# Side-chain swaps in a minibinder against a flavin reductase domain protein

The target was the flavin reductase domain FMN-binding protein.

Target sequence: MRVDVEYLEYLWPMRHYLITCGDFKGTANIIAVSFCMPVSKEPPMVACAIGKSAYSCGLIEQNGEFVVNVPPKELKRQIYYCGFHSGRFVNKFQESGLTAQTARSVKAPIIQECTAFLECQVTQAIDTGDKRLFIGTVLEAYADEDVHKGERIIEYAAGDFPRQVYGGRFA

Starting binder: GEKIKELLKRYAKADKEEQRKIVKELVKVVKKEFKEAKSDKEKQEIKDILFEAFVKLPMGEYFQGLADVVQSA

Backbone model:
């Protein structure tokens, strides 16, 4: 016998990411998202679905760049602040207490407090219902050396996904 | 805002199946109150309620659905 479910229940777990956009030397913003996935290995590409009415959607369309910043779970408060508050009239870095730094290849900033970074150049933008799906080539991918080597252990921010999915477990 | 807070109090005490039902109602109520809000202050109050709830409660799987509803103009 089969039962009806909400479609996202079996797409978890997904990490919470912080997407930076805009121009570090001008207007920059942060939005928290979970709808982010790899879409190509060669070339390396990721896709990120952003709400069409979000301030960051316009900035990504305008500048053609975004950074995927990977936060540790200790940034939970900052993640949800960026998810529920607009950067349209405020400096999201100042308001969240997150620190902007210069990226390697893109004009959008990176977030110092995150542990891994994917700097992306948009190649396509596609409407997917209430979202705009930005497909970007990964120009740079890097992480904190001590975390990558396993010398510092962190826990990633996730959506508080269930350890079980109705009788299933992750191994 | 009072109905949103009542739903969140129920969420805090509910099991997973009940939480799903509460969130479906919460999405509807938040969408209505946000659309009907007459000032930036009223909109900010809704956003602050959701923000604090997500910090305090295990609601992360519902983040996209609720964040999308309160995206600023």
């Amino acid at each position: 016998m089969r039962v009806d479910v909400e479609y996202l229940e079996y797409l978890w777990p997904m990490r919470h990411y912080l997407i930076t956009c805009g121009d570090f030397k001008g207007t920059a913003n942060i939005i928290a998202v979970s709808f982010c996935m790899p879409v190509s290995k060669e070339p390396p590409m990721v896709a990120c679905a952003i709400g069409k009415s979000a301030y960051s959607c316009g900035l990504i369309e305008q500048n053609g760049e975004f950074v995927v910043n990977v936060p540790p779970k200790e940034l939970k408060r900052q993640i949800y602040y960026c998810g529920f508050h607009s950067g349209r009239f405020v400096n999201k870095f100042q308001e969240s207490g997150l620190t902007a730094q210069t990226a390697r290849s893109v004009k959008a900033p990176i977030i110092q407090e995150c542990t891994a970074f994917l700097e992306c150049q948009v190649t396509q933008a596609i409407d997917t219902g209430d979202k705009r799906l930005f497909i970007g080539t990964v120009l740079e991918a890097y992480a904190d050396e001590d975390v990558h080597k396993g010398e510092r252990i962190i826990e990633y921010a996730a959506g508080d996904f269930p350890r079980q999915v109705y009788g299933g477990r992750f191994a | 805002g009072e109905k949103i807070k009542e739903l969140l109090k129920r969420y805090a005490k509910a099991d997973k199946e009940e939480q799903r039902k509460i969130v479906k109602e919460l999405v509807k109520v938040v969408k209505k109150e946000f659309k009907e809000a007459k000032s930036d202050k009223e909109k900010q109050e809704i956003k602050d309620i959701l923000f604090e709830a997500f910090v305090k409660l295990p609601m992360g799987e519902y983040f996209q659905g609720l964040a999308d509803v309160v995206q600023s103009a």

All structures and effects of sequence changes described here were computed, not measured.

## K47->E, G60->Y and F63->N

In our computational screen, K47->E, G60->Y and F63->N were predicted to leave binding about unchanged. Binder F63 had packed against six target residues, including H16, Y80 and F84, whereas asparagine only grazed F84. The binder shifted, with E47 reaching target F84, H85 and S86, and Y60 lying against target D160 and P162. These gains may have offset the lost ring. The starting design remained the template for further swaps.

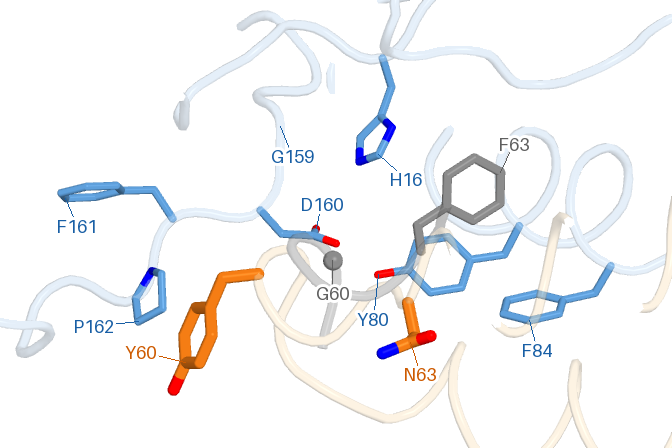
Binder swaps F63->N and G60->Y near target H16, Y80, F84, D160 and P162, with old side chains gray, new ones orange and target residues blue. Throughout, dashed lines are the polar contacts of just the one model drawn; the text follows the consensus of the predictions, so the two can differ.

## V55->I, P58->M and M59->Q

For V55->I, P58->M and M59->Q, the predicted outcome was a loss of affinity. Binder V55 had rested on target R77 and binder P58 on target D160, while M59 made little contact. The variant could not be placed reliably, so its contacts offered no explanation.

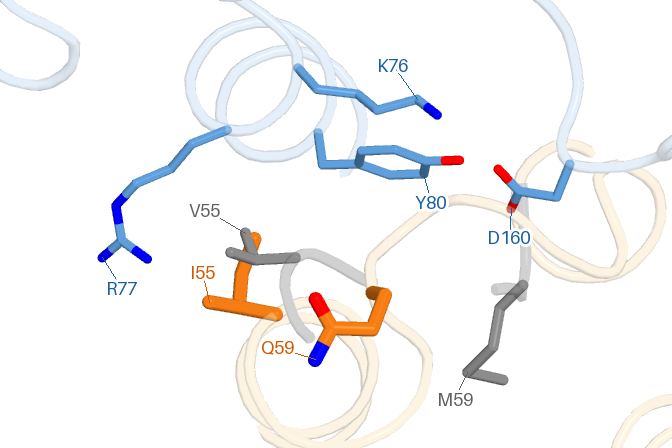
Binder swaps V55->I and M59->Q near target K76, R77, Y80 and D160.

## L57->V and F63->A

When L57->V and F63->A were modeled, the complex was destabilized. No dependable pose emerged. Binder L57 had only brushed the target, making the loss of the extensively packed F63 ring the likelier cause, perhaps because nothing compensated this time.

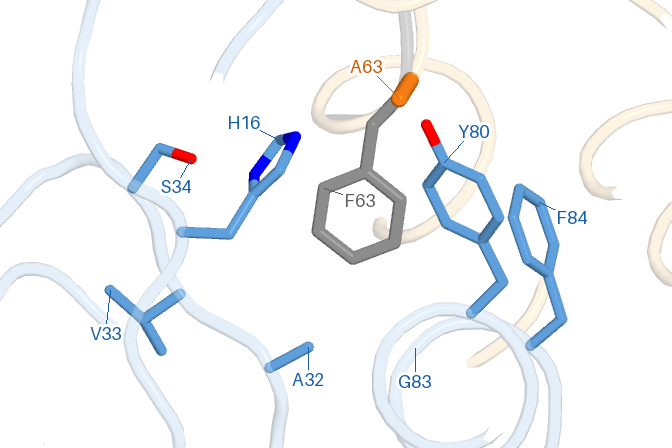
Binder swap F63->A among target H16, A32, Y80 and F84.

## L57->Y, M59->Y and A67->R

Our model estimated that L57->Y, M59->Y and A67->R diminished binding. The tyrosines replaced peripheral loop residues, and arginine replaced a small side chain against target F84. The added bulk may have fitted poorly, but the pose was too uncertain to tell.

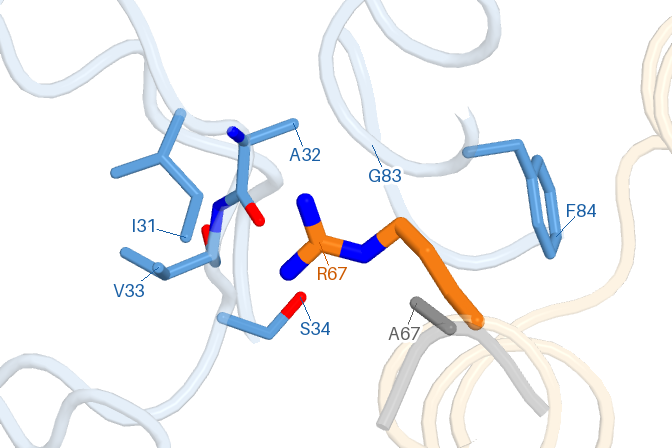
Binder swap A67->R, overlaid on the template's pose, near target A32, S34, G83 and F84.

## F34->L, D48->Q and A67->K

With F34->L, D48->Q and A67->K, interaction with the target was predicted to be favored. Where alanine had touched only target F84, the long, flexible lysine reached target A32, V33 and G83 and hydrogen-bonded to S34. Binder Q48 preserved a hydrogen bond to target H85, and binder position 34 had no steady contact before or after.

The pose also shifted, bringing binder D40 onto target F89 and breaking the salt bridge from binder E52 to target R77. No single swap could be credited, and all three entered the new template.

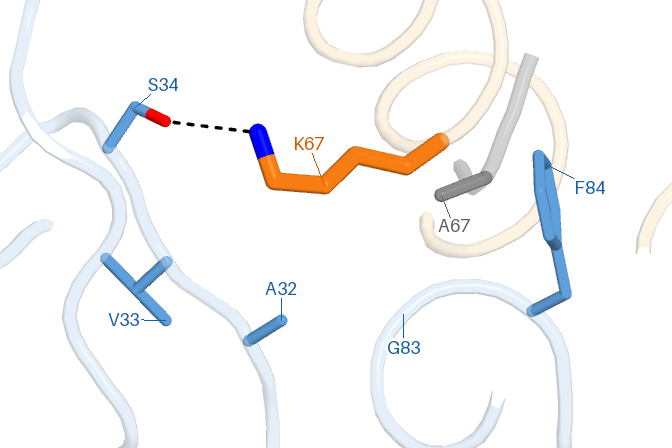
Binder swap A67->K beside target A32, V33, S34, G83 and F84.

## F54->L and E61->D

F54->L and E61->D were predicted to weaken binding greatly. Leucine still touched target Y80 and F84, though probably less fully than an aromatic ring. Aspartate, one carbon shorter than glutamate, lost the packing against target F161 and scarcely reached target D160. Either change could have been responsible.

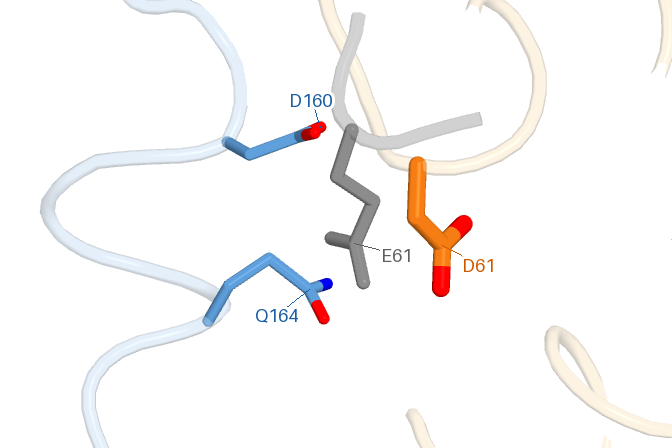
Binder swap E61->D near target D160 and Q164, with the template overlaid on the new pose.

## K16->Y and K67->Q

For K16->Y and K67->Q, the prediction was reduced affinity. Binder Y16 only skimmed target P162 and R163. Glutamine at 67 exchanged lysine's hydrogen bond to target S34 for one to the A32 backbone. As the pose shifted, binder Q64 lost hydrogen bonds to target M14 and S34, which may have outweighed the new contacts.

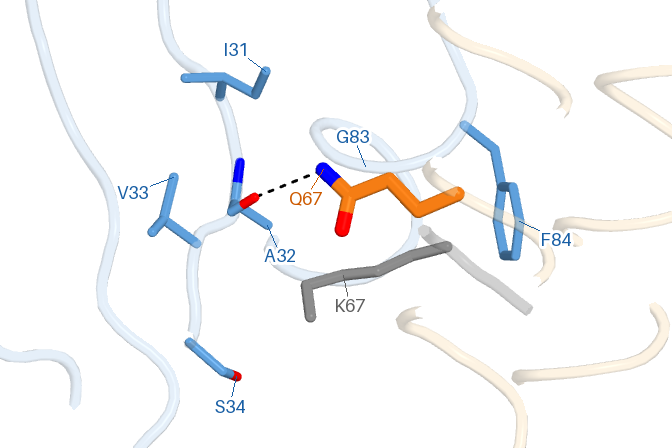
Binder swap K67->Q beside target A32, S34 and G83.

## F51->L, G60->L and Q64->N

When F51->L, G60->L and Q64->N were modeled, the complex was strongly destabilized. Binder F51 had packed against target R77, Y80, Y81, F84 and H85, and binder Q64 had hydrogen-bonded to target W12, M14 and S34. Shortening both side chains plausibly weakened these contacts, although there was no reliable pose to inspect.

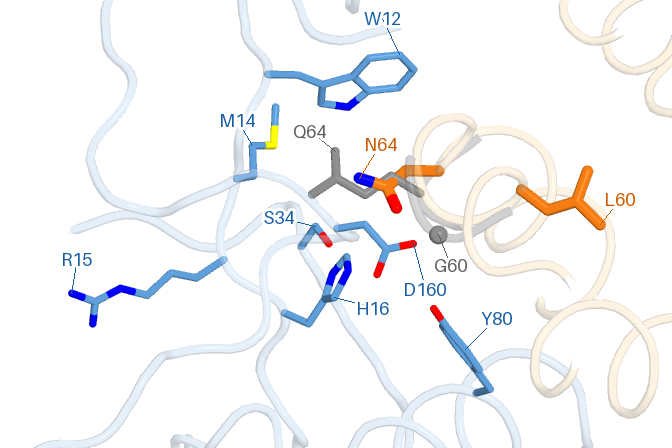
Binder swaps Q64->N and G60->L, overlaid on the template's pose, near target W12, H16, S34, Y80 and D160.

## L66->M and K67->V

Our model estimated that L66->M and K67->V hardly changed binding. Methionine kept leucine's contact with target F84. Valine gave up lysine's hydrogen bond but packed against target G83 and F84, suggesting that position 67 did not require a positive charge. The template kept L66 and K67.

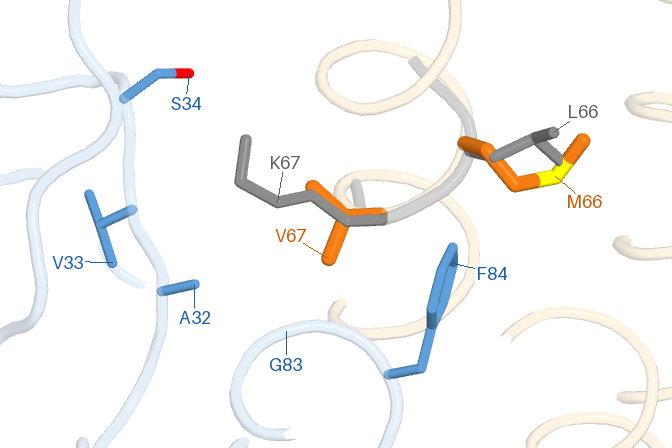
Binder swaps K67->V and L66->M near target A32, S34, G83 and F84.

## K47->M and P58->D

With K47->M and P58->D, interaction with the target was predicted to be strongly favored. Lysine had packed only against target F84, whereas methionine lay across F84, H85, S86 and F89. A flexible, uncharged side chain suits such a ring-rich surface. Binder position 58 had no steady contact in either form, so methionine was the likelier contributor, though it was not tested alone. This variant became the template.

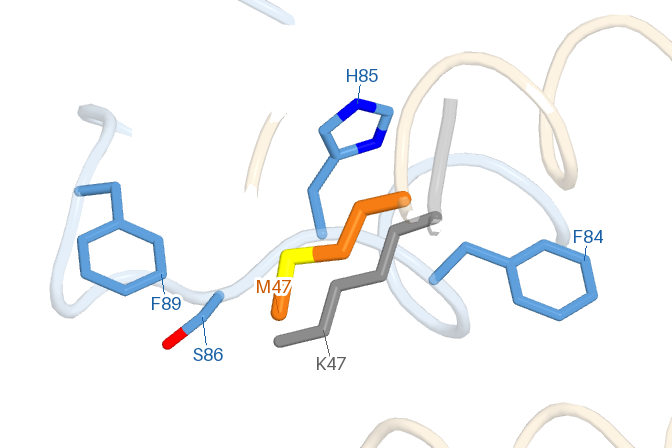
Binder swap K47->M against target F84, H85, S86 and F89.

## K43->L and F63->W

In our screen, K43->L and F63->W were predicted to weaken binding sharply. Leucine retained the contact with target F89, and tryptophan touched the same six residues as phenylalanine. Nearby, however, binder Q64 lost its hydrogen bond to target S34, and binder K67 left target H16. The larger ring may have displaced its neighbors.

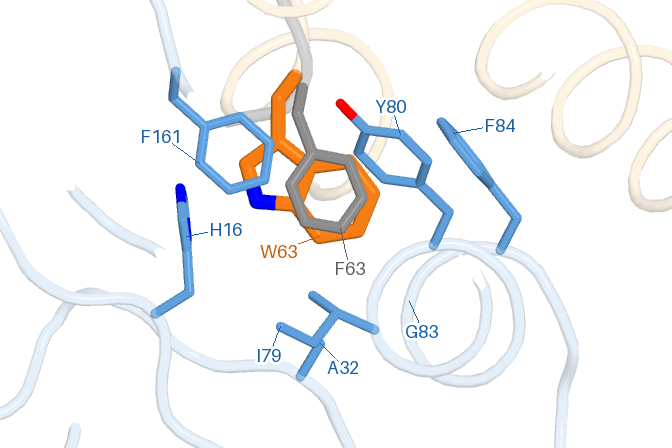
Binder swap F63->W among target H16, A32, I79, Y80 and F84.

## F51->E and Y62->H

For F51->E and Y62->H, the predicted outcome was a large loss of affinity. Glutamate formed a salt bridge with target R77 and a hydrogen bond to H85, but abandoned Y80 and F84. Binder Q44 and M47 also lost target F89, while binder position 62 still had no steady contact. The new polar bonds apparently could not replace aromatic packing.

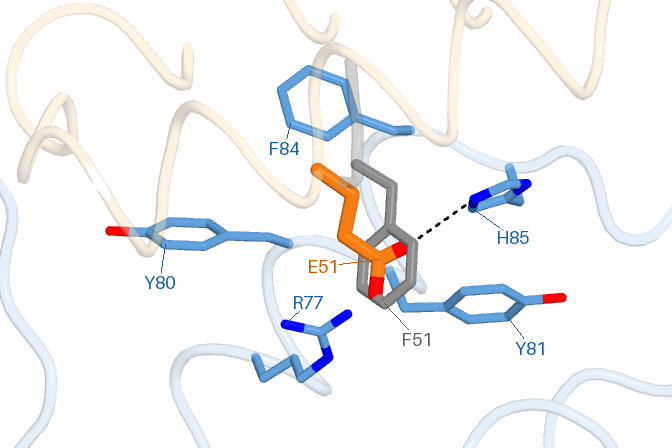
Binder swap F51->E beside target R77, Y80, Y81, F84 and H85.

## E61->Q and A73->S

When E61->Q and A73->S were modeled, the complex was essentially unaffected. Binder position 61 lost its backbone hydrogen bond to target G159, suggesting that this bond was dispensable, and the terminal residue stayed at the fringe near target S53. Neither swap was retained.

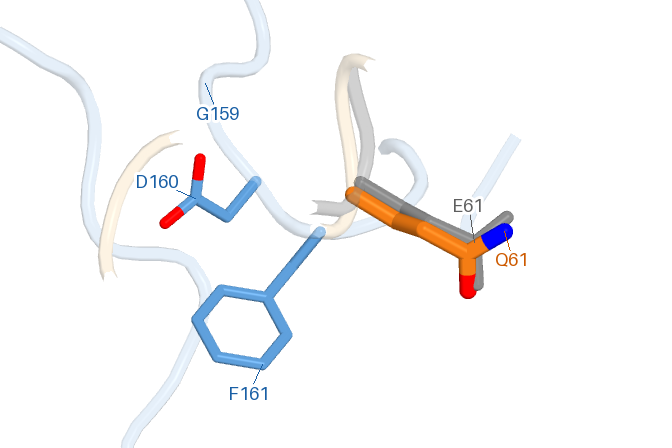
Binder swap E61->Q near target G159, D160 and F161.

## D40->T and Q71->I

Our model estimated that D40->T and Q71->I diminished binding. Threonine kept the contact with target F89. Binder Q71 had hydrogen-bonded to the target backbone at A32 and G83, which isoleucine's hydrocarbon side chain could not do; it settled against target A54 instead. That loss probably contributed, as may the withdrawal of binder M47 from target S86 and F89.

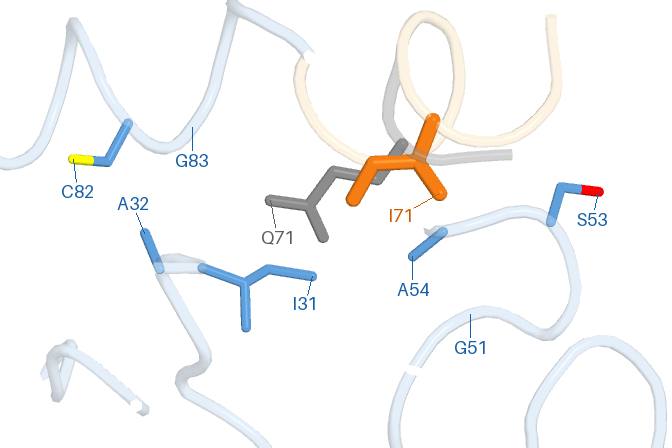
Binder swap Q71->I near target I31, A32, A54 and G83.

## D40->M and F63->L

With D40->M and F63->L, interaction with the target was predicted to be strongly disfavored. Binder M40 still touched target F89, but leucine at 63 no longer reached target A32, I79 or G83. Binder M47 also lost target F84, H85 and S86, so poorer packing at both sites was a plausible cause.

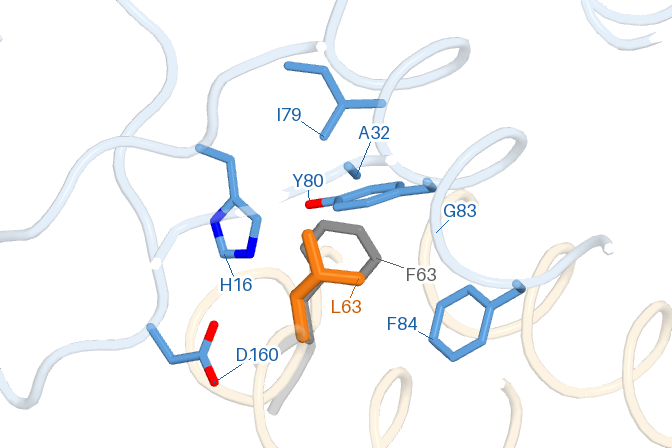
Binder swap F63->L among target H16, A32, I79, Y80, G83 and F84.

## The resulting design and the target's preferences

The best design carried F34->L, K47->M, D48->Q, P58->D and A67->K. It was predicted to bind far better than the starting binder, with a confidently modeled interface.

Final binder: GEKIKELLKRYAKADKEEQRKIVKELVKVVKKELKEAKSDKEKQEIMQILFEAFVKLDMGEYFQGLKDVVQSA

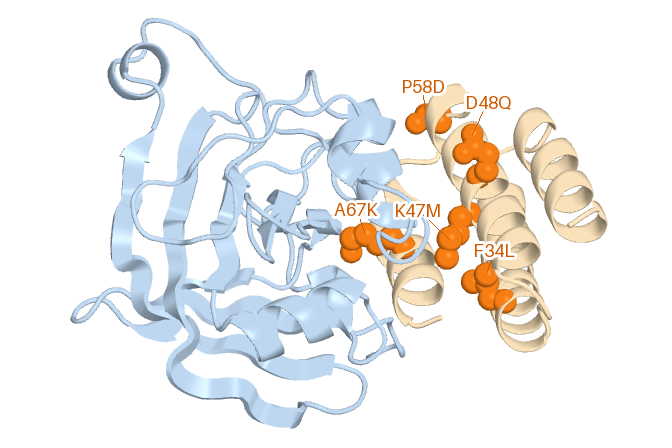
The final complex, with the target pale blue, the binder pale orange and side chains that differ from the start as orange spheres.

The predictions favored a nonpolar face around target F84, built from binder M47, L50, F51, F54, F63, L66 and V70. They pointed to phenylalanine at 51, 54 and 63, all against target Y80 and F84, and to methionine at 47, extending toward target F89. Around this core, binder glutamines supplied hydrogen bonds: Q48 to target H85, Q64 to target S34, and Q71 to the target backbone at A32 and G83. Binder position 67 accommodated lysine or, alongside L66->M, valine.

Because every variant combined swaps, the cautions for individual positions remained inferences. The predictions argued against leucine or glutamate at 51, leucine at 54, shorter side chains at 61 and 64, arginine or glutamine at 67, and isoleucine at 71. At 63, alanine, leucine and tryptophan all accompanied predicted losses, and asparagine broke even only in a shifted pose with new contacts elsewhere.